Engineer: The target is a Mycobacteriaceae protein containing an endonuclease NucS C-terminal domain. The site spans helices, strands and loops, and the binder is a nanobody, numbered sequentially rather than by an antibody scheme.

Target sequence: MLARLDEAFEKEGIATYPRLTDPDLKSHDRVYILDAAKPIKGLAPMRELFRDETTLQEFIWKHHDWFPDLRRLGLHNFQQQAALGSGRRVDLLCKRRGSKQLVGIELKVREPDDRAVGQLQQYLDDLADHAQTNGYDSAHLIVITGQPDTSVRNRVEQYAARQGHEVTFLLYRVHMELSSHP

Starting nanobody: QLQLVESGGGLVQPGGSLRLSCEASGFIVSISRMGWYRQAPGKQRELVAFITTQGVTVYADSVKGRFTISRDNAKNTVYLQMNSLRPEDTAIYYCAKPKRKFVNVDDLDELYWGKGTPVTVSS

In silico complex, binder last:
Amino acid sequence: MLARLDEAFEKEGIATYPRLTDPDLKSHDRVYILDAAKPIKGLAPMRELFRDETTLQEFIWKHHDWFPDLRRLGLHNFQQQAALGSGRRVDLLCKRRGSKQLVGIELKVREPDDRAVGQLQQYLDDLADHAQTNGYDSAHLIVITGQPDTSVRNRVEQYAARQGHEVTFLLYRVHMELSSHP
Amino acid sequence: QLQLVESGGGLVQPGGSLRLSCEASGFIVSISRMGWYRQAPGKQRELVAFITTQGVTVYADSVKGRFTISRDNAKNTVYLQMNSLRPEDTAIYYCAKPKRKFVNVDDLDELYWGKGTPVTVSS
């Protein structure tokens, strides 16, 4: 039953989270329809949508090519929970296709605060050191969050610019849509 | 082969404006990190403004809101628009480029420098 519905959604280009064929999906679980091309008029707290960062990380790892902002980067060779030379771990470590750029992806499901600036600066430095040690020409940290924070973004971007690092902040959103059963 | 040639400096009254230019050769400005630094007599050279390949700009607190860094990729040139000039802006202004990708902009030994263009702000 759900496999037929999941096949129909895939045929129409409609993504869901979780997938309707997910063996852990229960009858009362929420299923979200994902449309990365449509803008969200408002933001919902991500902890209400995803139970934890691991679930979000796995979704992005499996489906990164669904998102134009990630697809444009041409990312490949993913590693989950990769240890950097400092011992610090990033959620995802990958490479940019066609270049010698190391890319780290860090998910911040909870609202950033002032301590997040220092943590992200440390991730930037650790990623860049790892890249240099392993013969890469550049390092790029991608921060994915469900809550906007212009102050944190600006402060981390200013730091990265001074240090010679690259950083990109992405805001993820989820669309919910109800339609009449045909 | 790498060269940075600054121009546009001069004498200006307080409150006046100047636009500095840095023409680059031997590399492509549009894919380079570029900066303006200044050195007043008896002081260390300091960052004034910096622009990344992504277009992120950084300014020293003393010039924020008064100076603007920009570039014209067609002319391979970086600009510093200086408005509301003050006597404490008096310095030799240098265009600079990091020697390699992982250079902190405050590591002055890791930058390529132009010859500088003097700016004097006085009555």

Analyst: Every structure and binding outcome here comes from computation, not experiment.

Engineer: Round one is Y to S at position 59, a CDR2 tyrosine with no consistent target contact. Does that compromise binding relative to the start?

Analyst: Yes, predicted binding falls sharply, and the nanobody has no reliable placement. Contacts don't explain this, though tyrosine may support the binder's own structure. The start remains the current lead.

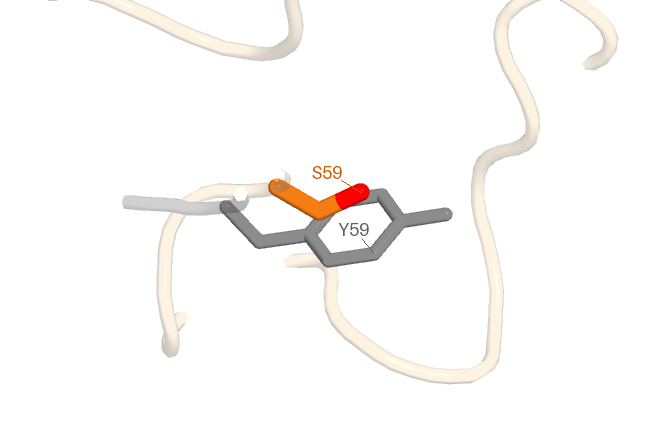
Y to S at position 59, with no target residue near enough to draw; close-ups show old side chains gray, new ones orange and target residues blue. Throughout, dashed lines are the polar contacts of just the one model drawn; only those that persist from model to model count as bonds in the text.

Engineer: Next is K to R at position 101 in CDR3, where lysine grazes target D137, S138 and G164. Tell me if that compromises binding.

Analyst: No, predicted binding is about the same. Arginine rests against target S138 and hydrogen-bonds to it, apparently for little net gain. Lysine stays.

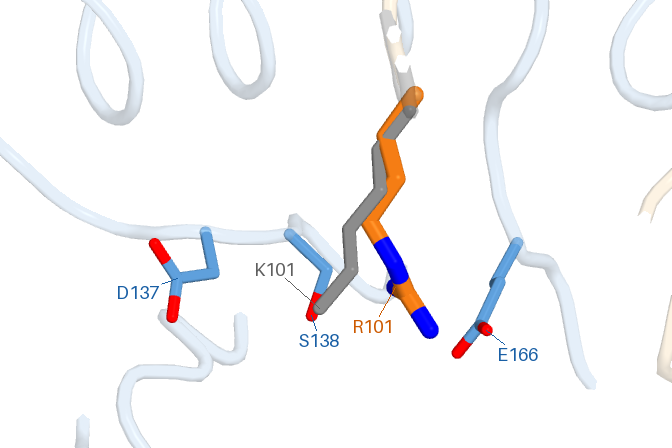
K to R at position 101, with target D137, S138 and E166.

Engineer: In CDR2, V58 lies against target R162. Can V to L at position 58 be regarded as beneficial?

Analyst: Yes, it is predicted to help. Leucine contacts Q158, A161 and R162 on a target helix, so its longer hydrocarbon side chain probably covers more of their nonpolar surface. This becomes the current lead.

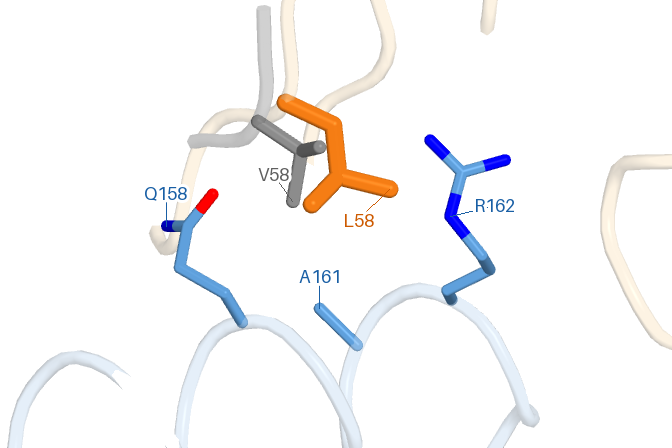
V to L at position 58, with target Q158, A161 and R162.

Engineer: CDR3's V103 only brushes target R162, Q163 and G164. What happens with V to A at position 103?

Analyst: Modelled binding deteriorates greatly, and no dependable complex emerges. Such light contacts don't account for that; perhaps the branched valine shapes the loop. It stays.

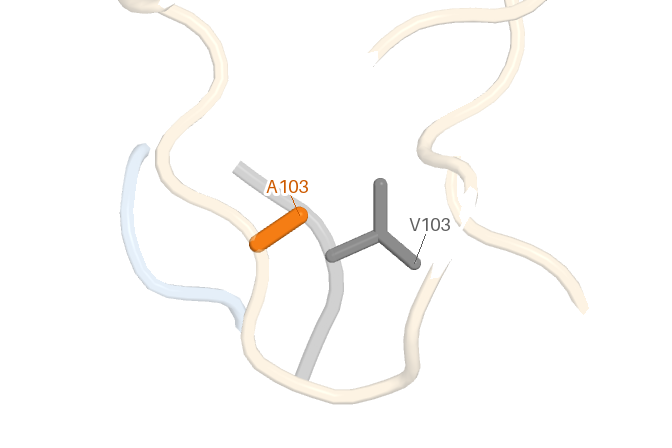
V to A at position 103, with no target residue near enough to draw.

Engineer: Binder K101 still skims target D137, S138 and G164. With L58 in place, does K to R at position 101 make the binder stick better?

Analyst: No, predicted binding stays roughly where it was. Arginine contacts target S138 and forms a salt bridge with E166, but the cost of shedding water may cancel the attraction. The mutation is not kept.

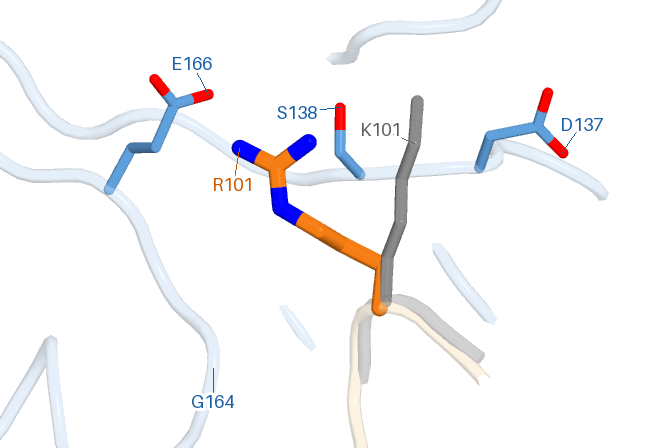
K to R at position 101, with target D137, S138, G164 and E166.

Engineer: Binder L58 sits against target Q158, A161 and R162. How should L to S at position 58 rank against the current lead?

Analyst: Far below it in predicted binding, with no trustworthy docking arrangement. Small, polar serine probably cannot cover the helix as leucine does.

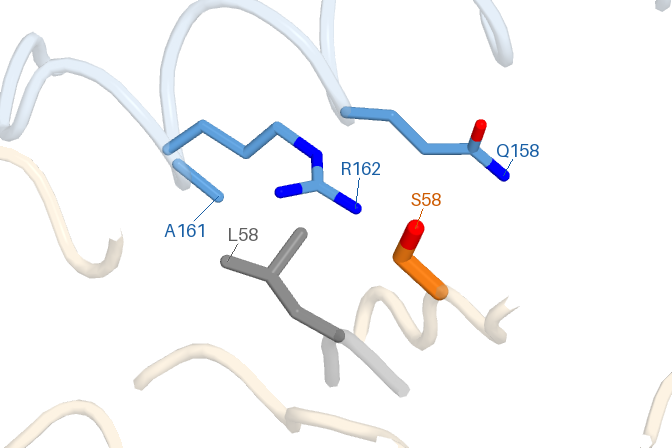
L to S at position 58, with target Q158, A161 and R162.

Engineer: CDR3's N104 hydrogen-bonds to target Q163. Does N to Y at position 104 compromise binding relative to the current lead?

Analyst: Yes, severely, according to the prediction. The new contacts are uncertain, but a bulky aromatic ring may not fit beside the target helix. Asparagine stays.

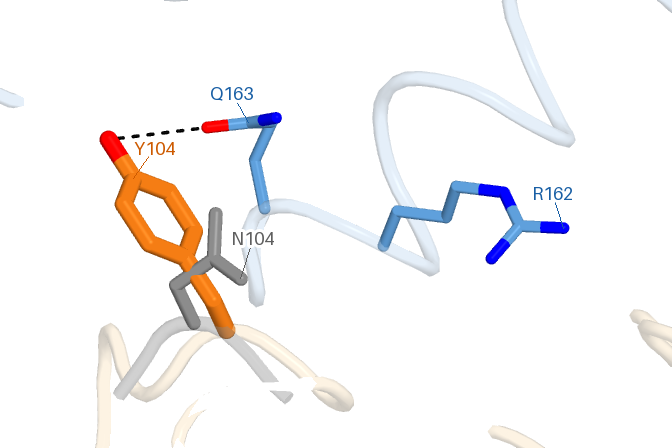
N to Y at position 104, with target R162 and Q163.

Engineer: Back to the leucine touching target Q158, A161 and R162. Tell me if L to Q at position 58 compromises binding.

Analyst: Yes, computed binding is much weaker, and the nanobody cannot be placed with confidence. Glutamine has ample length but a polar tip, suggesting that this position needs hydrophobicity as well as reach. Leucine stays.

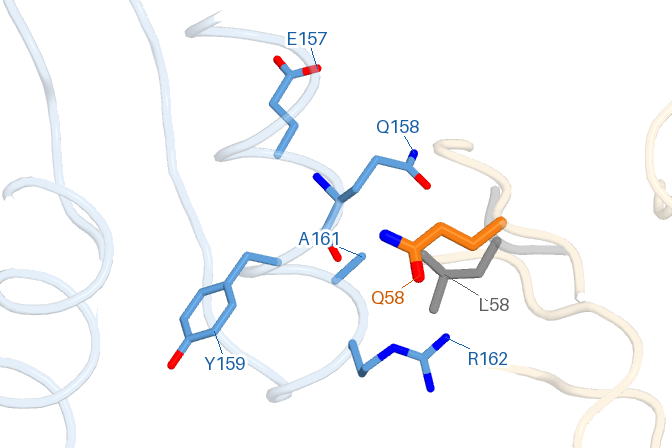
L to Q at position 58, laid onto the earlier design's pose, with target E157, Q158, Y159, A161 and R162.

Engineer: CDR2's Q54 leans on E166 in a target strand. Can Q to K at position 54 be regarded as beneficial?

Analyst: No, it is predicted to be detrimental, so glutamine stays. No convincing bound arrangement is available to explain why. A nearby glutamate evidently doesn't guarantee that a positive charge helps.

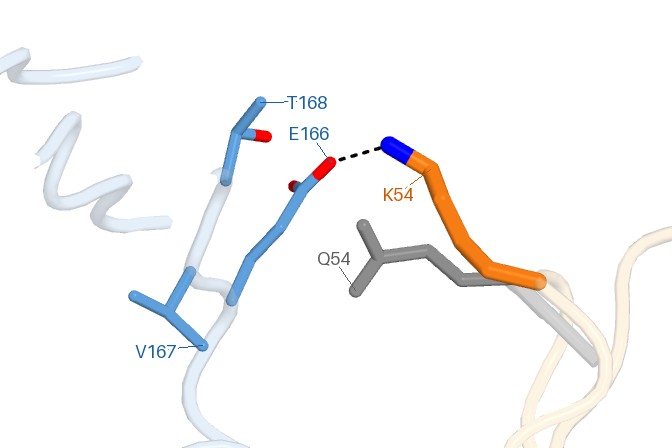
Q to K at position 54, with target E166, V167 and T168.

Engineer: What happens with N to K at position 104, replacing the asparagine that hydrogen-bonds to target Q163?

Analyst: Binding is expected to improve. Lysine loses the hydrogen bond and lies against Q163 instead. Its flexible hydrocarbon stem may supply packing where a tyrosine ring cannot fit. The current lead now carries L58 and K104.

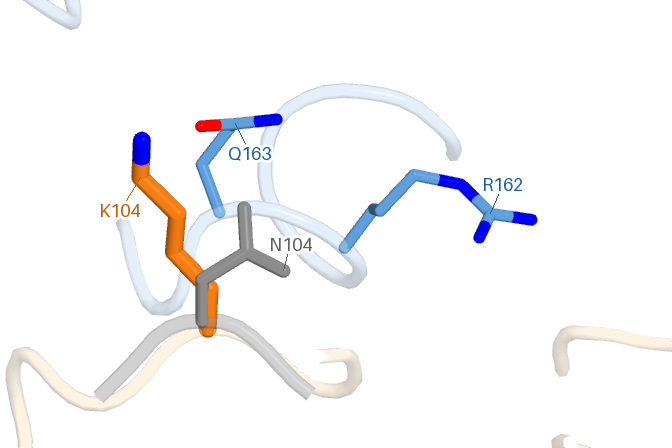
N to K at position 104, with target R162 and Q163.

Engineer: In that design, L58 still meets target Q158, A161 and R162. Does L to S at position 58 make this binder stick better?

Analyst: No, predicted binding is far worse. Serine hydrogen-bonds to target Q158, and binder F50 gains contact with target A161 and R162. Neither seems to replace leucine's nonpolar coverage, so leucine stays.

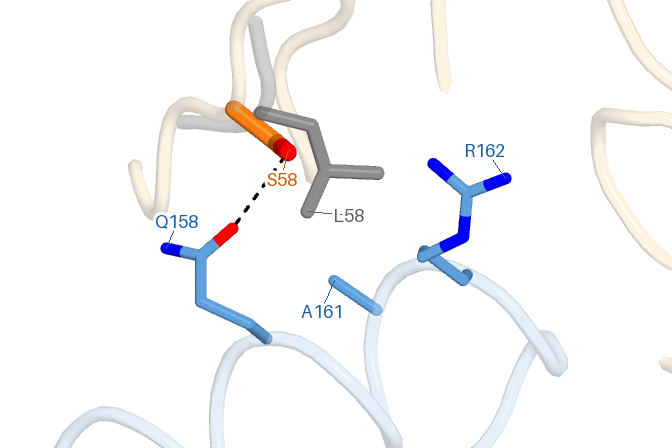
L to S at position 58, with target Q158, A161 and R162.

Engineer: Binder K101 now rests on target S138. How should K to G at position 101 rank against the current lead?

Analyst: Above it in predicted binding. Glycine only grazes target D137, but the neighbouring binder residue F102 gains contact with target A131. Removing the long side chain and freeing the backbone may let that ring settle better. G101 joins the current lead.

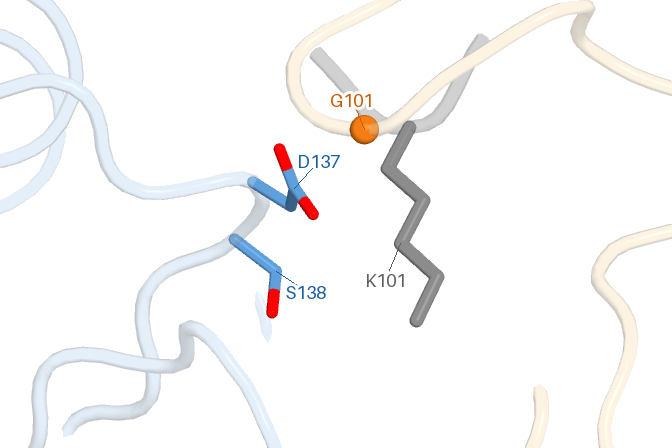
K to G at position 101, with target D137 and S138.

Engineer: Binder K104 lies against target Q163. Does K to Q at position 104 compromise binding?

Analyst: No, the prediction roughly matches the current lead. Glutamine keeps the packing and adds a hydrogen bond to Q163, suggesting that a positive charge is unnecessary here. Lysine is retained.

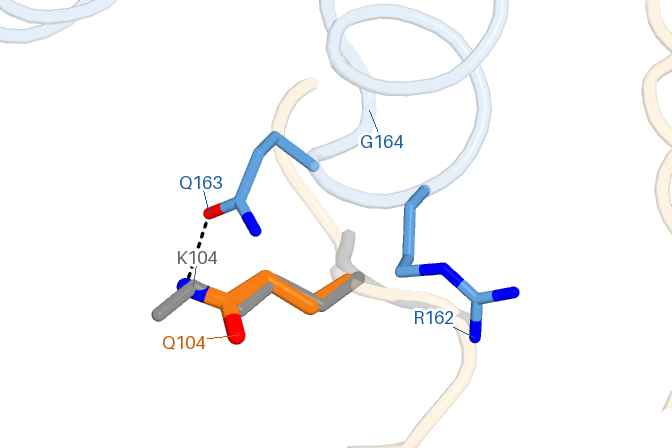
K to Q at position 104, with target R162, Q163 and G164.

Engineer: Take that same lysine beside target Q163. Tell me if K to P at position 104 compromises binding.

Analyst: No, modelled binding is intact and about level. Proline also nestles against Q163, though it cannot donate a hydrogen bond. Packing is therefore the likelier common benefit of lysine, glutamine and proline. The current lead is unchanged.

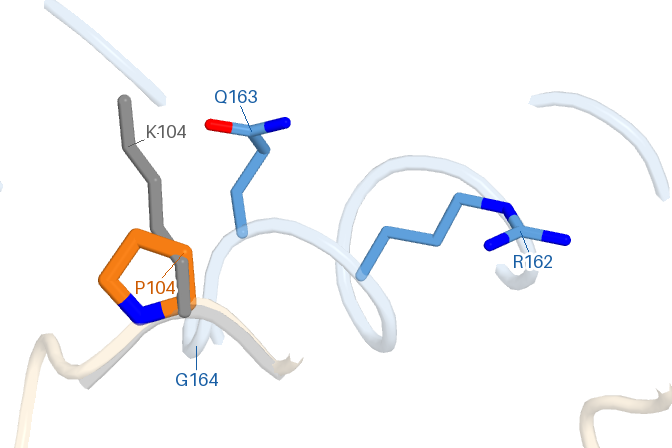
K to P at position 104, with target R162, Q163 and G164.

Engineer: CDR3's F102 contacts target A128, A131, Q132, D137, S138 and A139. Can F to T at position 102 be regarded as beneficial?

Analyst: No, it is predicted to be highly detrimental. Threonine keeps only the contact with target S138. It is probably too small and polar to span the helix, loop and strand that the ring covers. Phenylalanine stays.

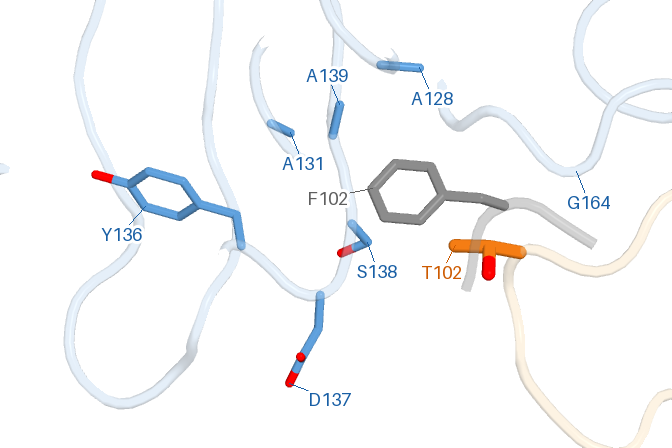
F to T at position 102, with target A128, A131, Y136, D137, S138, A139 and G164.

Engineer: Which design comes out best overall?

Analyst: The one carrying V to L at position 58, K to G at position 101 and N to K at position 104. Its predicted binding is far better than the start's, with moderate confidence in the modelled interface.

Final nanobody: QLQLVESGGGLVQPGGSLRLSCEASGFIVSISRMGWYRQAPGKQRELVAFITTQGVTLYADSVKGRFTISRDNAKNTVYLQMNSLRPEDTAIYYCAKPKRGFVKVDDLDELYWGKGTPVTVSS

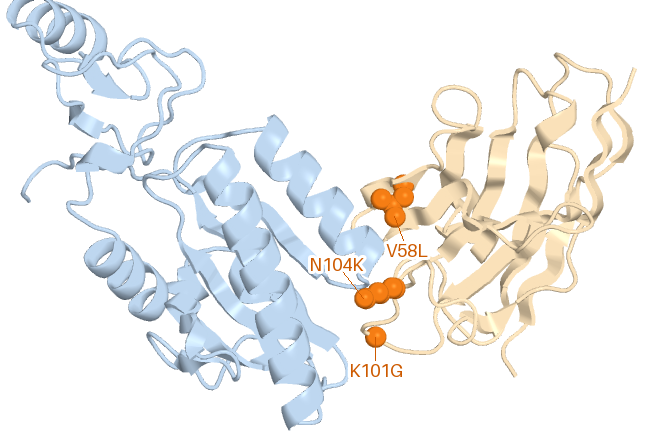
The whole final complex, with the target pale blue, the binder pale orange and side chains that differ from the start as orange spheres.

Engineer: So what does this target want from a binder?

Analyst: The predictions favor two hydrophobic anchors: leucine at position 58 against target Q158, A161 and R162, and phenylalanine at 102 across the patch around target A128, A131 and A139. Backbone-mediated hydrogen bonds accompany them, linking binder R33, T57 and V105 to target A161, Q158 and R162, respectively.

They also favor glycine at binder position 101 over a long, positive side chain, and a residue at 104 that packs against target Q163, whether lysine, glutamine or proline. They argue against small or polar replacements for either anchor, tyrosine at 104 and lysine at 54. Finally, they favor keeping binder Y59 and V103: both make little direct contact, yet shrinking either carries a large predicted cost.